The binder covers a largely helical face of an IrrE N-terminal-like domain-containing protein from Bacillota. Methionine, leucine, isoleucine and phenylalanine side chains form a nonpolar patch there, bordered by charged residues, loops and short strands. Everything said here about binding is inferred from computed structures, and neither the structures nor the outcomes are measured.

Target sequence: MDYKTKKMSRKTARMLAGILRKIFEVDPGGAFPILDVLEKIPDKFENSNYEVVDDDKLDINNPARCFQNAAGGFTIQIKESVYDGAYRYYTGAYRDHITHELCHVFLFSIGYTPVMDRSFNDNELKAYESVEWQAKAVCGEVMMPYEETKGMIPYEIMAKYGVSSAQAKYRQKY

Starting binder, a minibinder of 68 residues: QVSRGYIRFLPIMLSILEEELEEAEEKYEETGDEDYADEIEELKELIEMVQDVAQKYEAKLAKEEAQQ

Backbone model:
């Protein structure tokens, strides 16, 4: 299920992704180190953290989620299978799931929040107003920064940034 | 309940946005490139948005503390 929010262009998504990398002090020129970034959450967000949970704690199609915790911050919950996949295999798909959830938290924290009038009809929901589109767009830019990758062929992007062939080809279109 | 998780984050975000804005303004002065003018407009909108979120957050905190 998707929700309507403020408009976002791809240029804005690139800008926000660059800012997110700067917030977490991520060096340019390589894969987004999402597991290291998760460890920095308490440094950047008061009373906030991540935790790895048994897969049956989340819906089958939900690799990760975020909720406001009892201390007044947020907690990102990640399925054990997803965390282990990112840790052991360092594959773009598992890292994407976790990074995507961080992007939701980031966008929410700065005002890209659902409006009260939710849309149940995708025909009325423009992509640039979609919460899921926005999180996906920012996540893609976080994992494959536009300025760093725009001159690379897909193989180079895959090797240097640790993403799938599909992700690397998507990069070249946008 | 107000999320205290944002107390530390929003000032960091604003500082970075303001640095980005200053850089874009310098590039626009140097080049006259309309792409930087568009970037400046977007950064100003983002800064205003984040400032509004920070003000609403501060108002929620003040209300909660007054209720203690």
């Amino acid at each position: 299920m998707d929700y309507k929010t403020k408009k976002m262009s791809r240029k804005t998504a690139r800008m926000l992704a660059g800012i997110l990398r700067k917030i977490f002090e991520v060096d340019p020129g390589g894969a987004f180190p999402i597991l290291d970034v998760l460890e920095k959450i308490p440094d950047k967000f008061e009373n906030s953290n991540y935790e790895v949970v048994d897969d049956d704690k989340l819906d089958i199609n939900n690799p990760a989620r975020c909720f406001q915790n009892a201390a007044g911050g947020f907690t990102i919950q990640i399925k054990e299978s997803v965390y282990d996949g990112a840790y052991r295999y360092y594959t773009g798909a598992y890292r994407d799931h976790i990074t995507h959830e961080l992007c939701h938290v980031f966008l929410f924290s700065i005002g890209y929040t659902p409006v009260m009038d939710r849309s149940f009809n995708d025909n009325e929901l423009k992509a640039y107003e979609s919460v899921e589109w926005q999180a996906k767009a920012v996540c893609g830019e976080v994992m494959m920064p536009y300025e760093e990758t725009k001159g690379m062929i897909p193989y180079e992007i895959m090797a240097k940034y640790g993403v799938s062939s599909a992700q690397a080809k998507y990069r070249q279109k946008y | 309940q107000v999320s205290r998780g944002y107390i530390r984050f929003l000032p960091i975000m604003l500082s970075i946005l303001e640095e980005e804005l200053e850089e874009a303004e310098e590039k626009y002065e140097e080049t006259g490139d309309e792409d930087y003018a568009d970037e400046i407009e977007e950064l100003k909108e983002l800064i205003e948005m984040v400032q509004d979120v920070a003000q609403k957050y501060e108002a929620k905190l003040a209300k909660e503390e007054a209720q203690q």

The binder's first helix hydrogen-bonds to the target backbone near its N-terminus, then lays F9, M13, I16 and L17 across the patch. Its second helix reaches target M15, L16 and I110. Each trial mutates the working design, meaning the best design so far, and is compared with it. Target residues are labelled as such, and all others belong to the binder.

## Trial 1: Y6D and F9N

With Y6D and F9N, the binder is predicted to bind far more weakly. In the starting design, Y6 rests on target F45 and S109, while F9 sits among target I23, F45, F106, S109 and I110. The variant cannot be placed reliably, plausibly because small polar groups leave this nonpolar surface uncovered.

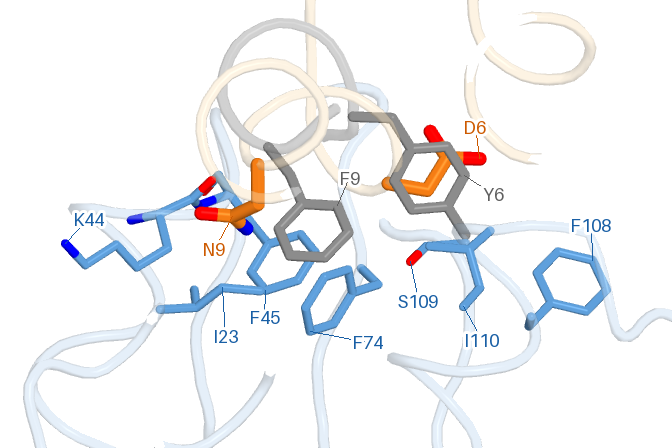
Y6D and F9N are laid onto the earlier pose near target I23, F45 and S109, with old side chains gray, new ones orange and target residues blue. Dashes in these pictures mark polar contacts in a single prediction; the description keeps to bonds found in a majority of the models.

## Trial 2: V2I and L43E

V2I and L43E together are predicted to diminish binding. V2 only grazes the target, and I2 makes no lasting contact. E43 lies against target M15 as leucine does, so the likelier cost is a carboxylate placed against a nonpolar side chain.

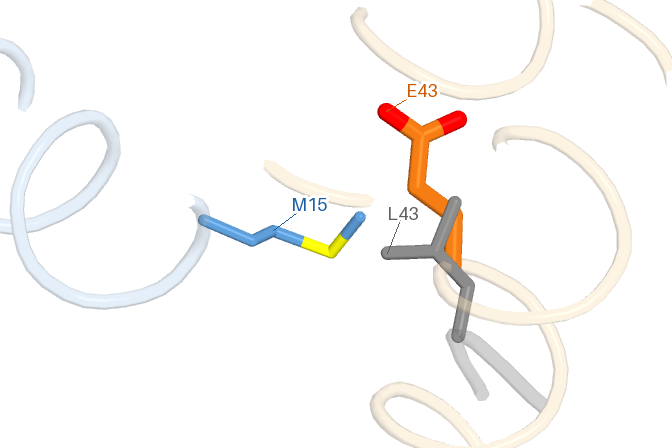
L43E is shown beside target M15.

## Trial 3: L43W and A54K

L43W with A54K is predicted to boost binding, and both enter the working design. W43 keeps the contact with target M15 and extends to target I19, whereas position 54 has no stable contact before or after. The broad indole is the likelier contributor, although it is not tested alone. Elsewhere, E42 gains a salt bridge to target K11, and V53 meets target I110.

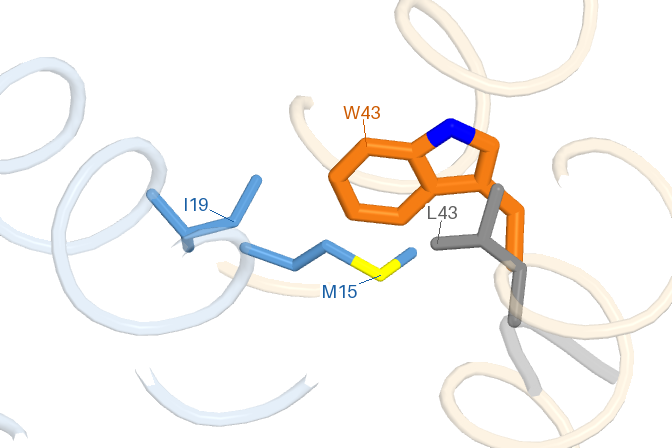
L43W is shown with target M15 and I19.

## Trial 4: S3Y, G5W, M49V and Y57S

The combination of S3Y, G5W, M49V and Y57S ranks far worse. The hydrogen bonds from S3, R4 and G5 to the backbone of target G72 disappear, and the pose shifts as W5 presses against target F45, E46 and F74. Tryptophan may be too bulky for so close an approach. V49 also gives up target K6 and I110, retaining only target Y112.

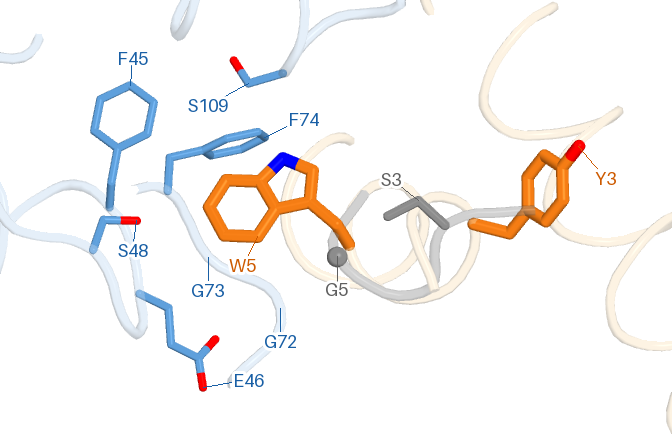
G5W and S3Y appear near target E46, G72 and F74, with the old binder laid onto the new pose.

## Trial 5: R8E and F9L

A binder carrying R8E and F9L is predicted to bind much more weakly. R8 donates a hydrogen bond to the backbone of target P42, whereas E8 loses it and brings a like charge close to target E46. L9 still touches target I23 and F45 but misses target F106 and S109. Repulsion and poorer filling probably both contribute.

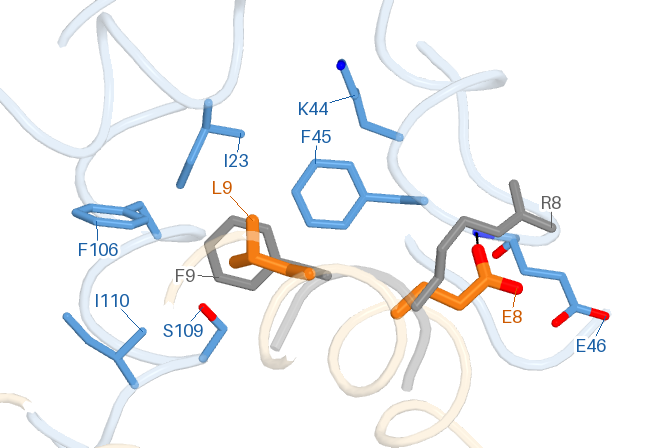
R8E and F9L are shown with target I23, F45, E46 and F106.

## Trial 6: Q1L, L17F, E42K and L46Y

Q1L, L17F, E42K and L46Y are predicted to diminish binding sharply. Reversing the charge at position 42 removes the salt bridge to target K11. F17 stays on target I19 and Y46 gains a hydrogen bond to target Y112, but M13 leaves target I19 and M49 leaves target I110. The larger rings may disturb their neighbours, though the effects cannot be separated.

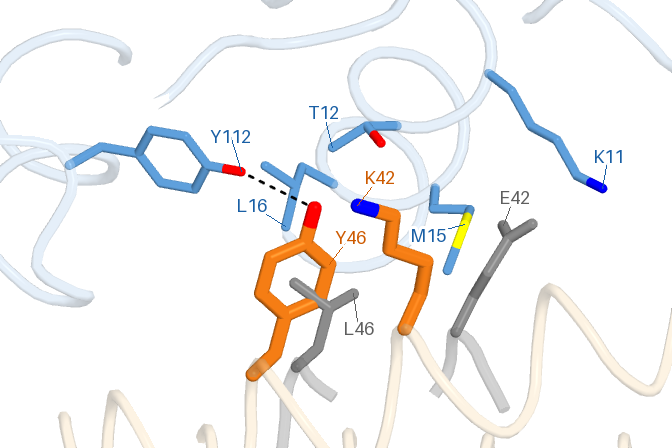
E42K and L46Y are shown with target K11, M15, L16 and Y112.

## Trial 7: F9Y, I16D, W43M and V53M

The variant with F9Y, I16D, W43M and V53M ranks much worse. Y9 hydrogen-bonds to target K44 but leaves target F45 and F106, suggesting that its hydroxyl is unwelcome in the nonpolar site. D16 trades packing against target K22 and I23 for a salt bridge to that lysine, and M43 loses target I19. Although M53 adds target G111, the pose shifts and N-terminal hydrogen bonds are lost.

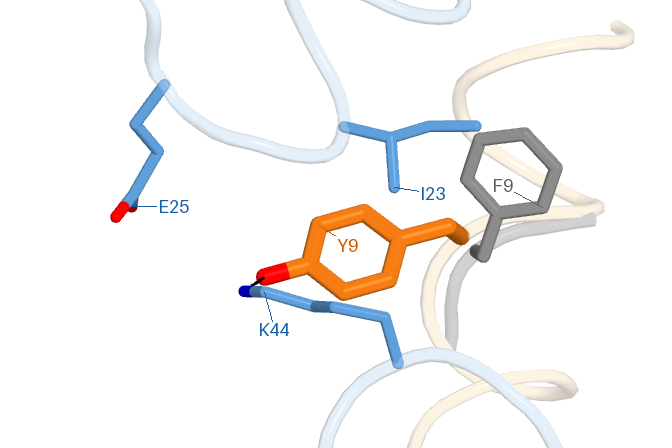
F9Y appears near target I23 and K44, with the old binder laid onto the new pose.

## Trial 8: F9Y and L46V

Pairing F9Y with L46V gives a design predicted to bind far more weakly. No dependable pose emerges, so the new contacts are unknown. The cost of burying a hydroxyl near target F45 and F106 is again a candidate, and valine may also fall short of target M15 and L16, which L46 covers.

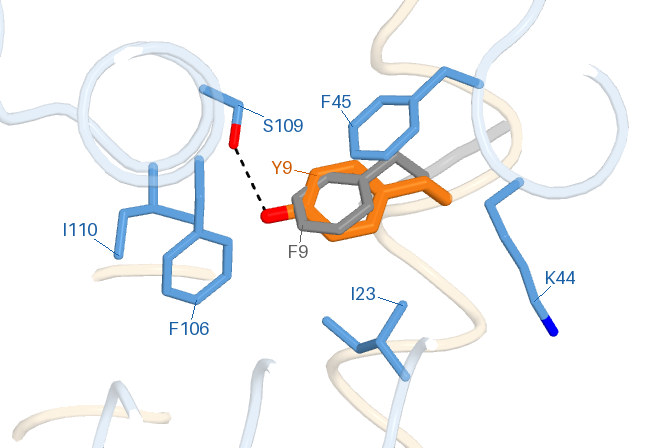
F9Y is shown with target I23, F45 and F106.

## Trial 9: Y6R, M13L, L46F and M49Y

Y6R, M13L, L46F and M49Y leave predicted binding about the same, and none is kept. R6 loses target F45 and F108 but hydrogen-bonds to the backbone of target S109, while L13 only brushes the patch that methionine covers. F46 adds target I19, and Y49 bonds to the backbone of target I110. Gains and losses may cancel.

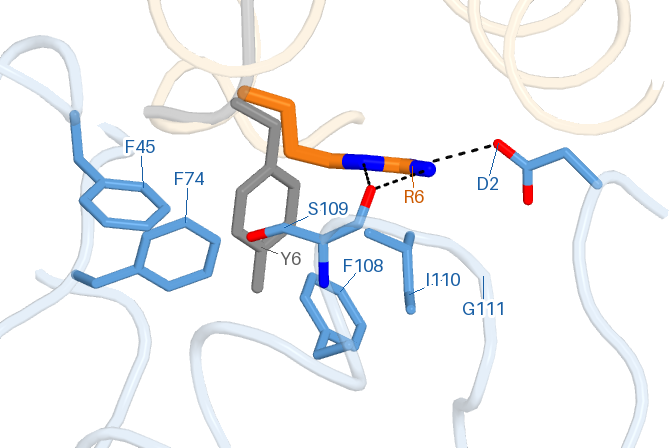
Y6R is shown with target F45, F74, F108 and S109.

## Trial 10: L46I and Y57F

With L46I and Y57F, the variant ranks about level with the working design, which stays in place. I46 covers target M15 and L16 as leucine does, consistent with their similar size and chemistry. F57 gives up only glancing contact with target F108 and S109.

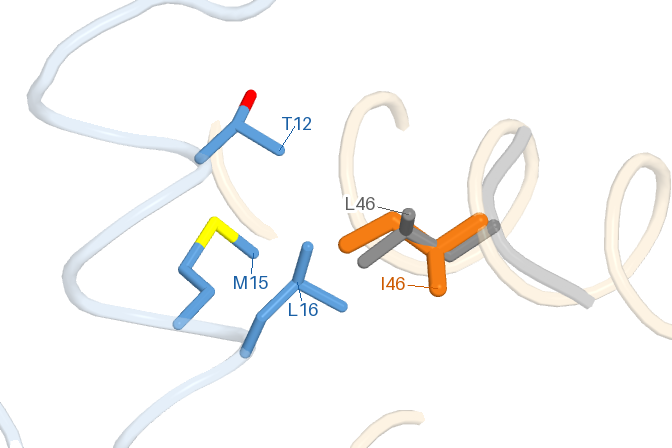
L46I is shown beside target T12, M15 and L16.

## Trial 11: G5N and L10R

G5N and L10R are predicted to diminish binding greatly. N5 hydrogen-bonds to target N47, and R10, replacing a marginal leucine contact, bonds to the backbone of target S109. However, the bonds from S3, R4 and G5 to target G72 vanish, and Y6 leaves target F45. As with tryptophan, a sizeable side chain at position 5 appears to displace the start of the helix.

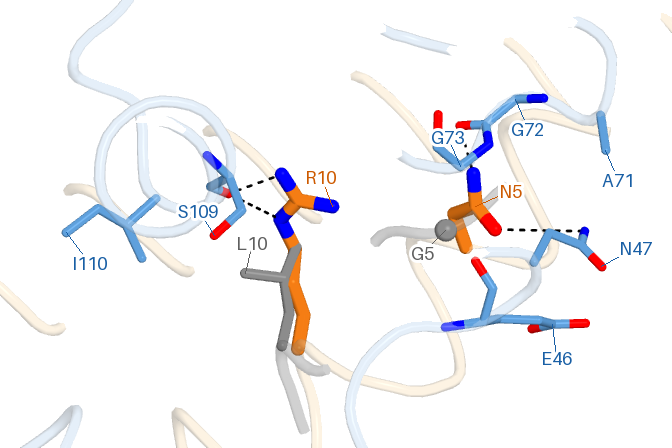
G5N and L10R are shown with target E46, N47, G72 and S109.

## Trial 12: G5A and Y6F

With G5A and Y6F, the binder is predicted to bind more tightly, and both are carried forward. A5 keeps the backbone hydrogen bond to target E46 and, though it loses the one to target G72, settles against target G73 and F74. A methyl group seems to fit where larger groups do not. F6 retains tyrosine's contacts with target F45, F74, F108 and S109, so the hydroxyl appears dispensable.

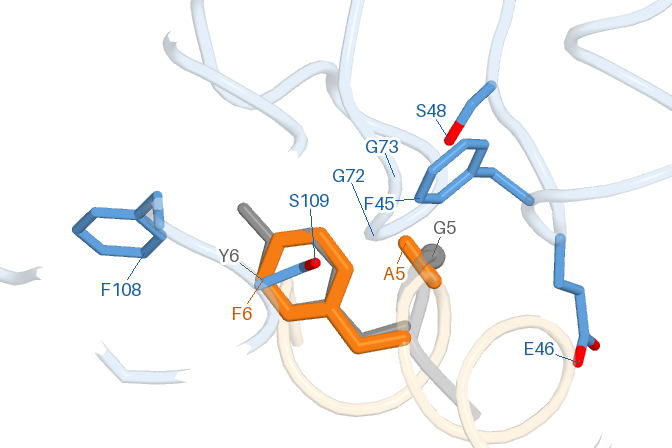
G5A and Y6F are shown with target F45, E46, G73 and F108.

## Trial 13: E42V, W43F, L46I and Y57W

E42V, W43F, L46I and Y57W make little difference to predicted binding and are not adopted. V42 loses the salt bridge to target K11 but still touches it, and F43 spans target M15 and I19 as tryptophan does. I46 loses target M15, while W57 adds target F108. The salt bridge thus seems replaceable, at least in this combination.

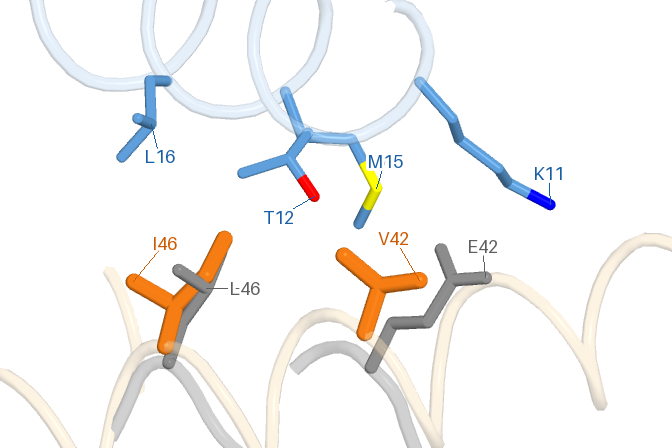
E42V and L46I are shown with target K11, M15 and L16.

## Trial 14: L17M and E23Q

L17M with E23Q ranks worse, leaving the working design unchanged. M17 meets target I19 just as leucine does, and position 23 has no persistent contact in either form. I12 loses target K44 while I16 gains target I19. These contacts do not clearly explain the result.

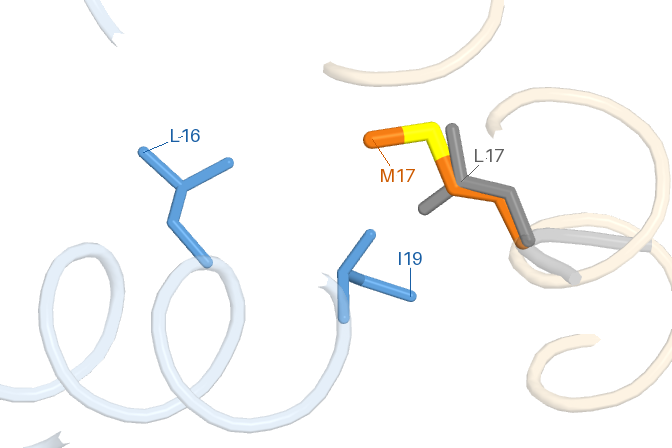
L17M is shown beside target L16 and I19.

## Trial 15: E39L and M49Q

Predicted binding is essentially unchanged by E39L and M49Q, so neither is retained. L39 merely skims target M15. Q49 stays among methionine's partners, forming hydrogen bonds with target K6, target Y112 and the backbone of target I110. This edge of the patch apparently accepts polar bonding in place of nonpolar packing.

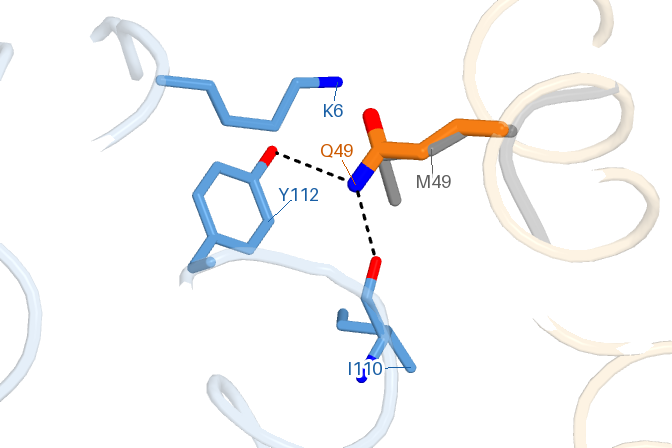
M49Q is shown with target K6, I110 and Y112.

## Trial 16: V2L, P11A, M13A and E45R

V2L, P11A, M13A and E45R are predicted to boost binding, and all join the working design. Where V2 touches only target Q68, L2 also reaches target G73 and F74 and forms a backbone hydrogen bond with target G72. R45 bonds to target Y112 from a previously unengaged position. A11 has no steady contact, but replacing proline may regularize the helix. A13 surrenders most of methionine's packing, perhaps offset as L10 meets target I110 and I12 meets target I23. No single mutation can be credited.

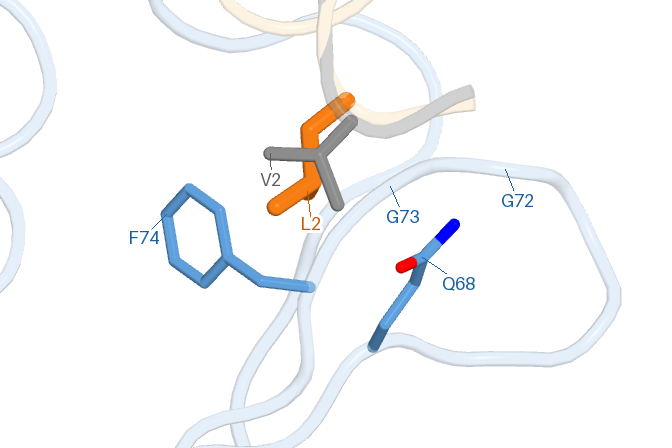
V2L is shown with target Q68, G72, G73 and F74.

## The resulting interface

The best design overall carries V2L, G5A, Y6F, P11A, M13A, L43W, E45R and A54K. It ranks far better than the start, and its interface is predicted with confidence.

Final sequence: QLSRAFIRFLAIALSILEEELEEAEEKYEETGDEDYADEIEEWKRLIEMVQDVKQKYEAKLAKEEAQQ

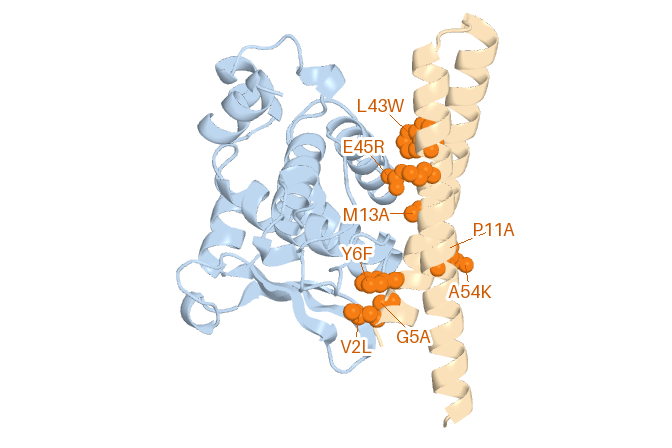
The whole final complex is shown with the target pale blue, the binder pale orange and side chains that differ from the start as orange spheres.

Because every trial combines mutations, the preferences of individual positions remain inferences. The predictions most consistently favor phenylalanine at binder position 9, against target I23, F45 and F106, since every variant with asparagine, leucine or tyrosine there ranks far worse. Nearby, they favor alanine or glycine at position 5, phenylalanine at 6 and leucine at 2, with the binder close enough to hydrogen-bond to the target backbone. Further along, the best design retains I16 and L17 over target I23 and I19, and E20 paired with target K22.

On the second helix, the predictions favor an aromatic residue at position 43 spanning target M15 and I19, and accept leucine, isoleucine or phenylalanine at 46. Polar groups suit the rim, where arginine at 45 or glutamine at 49 can bond to target Y112. The changes to avoid are a side chain larger than alanine at 5, any of the tested replacements at 9 and, more tentatively, acidic residues at 6, 8, 16 or 43 or lysine at 42.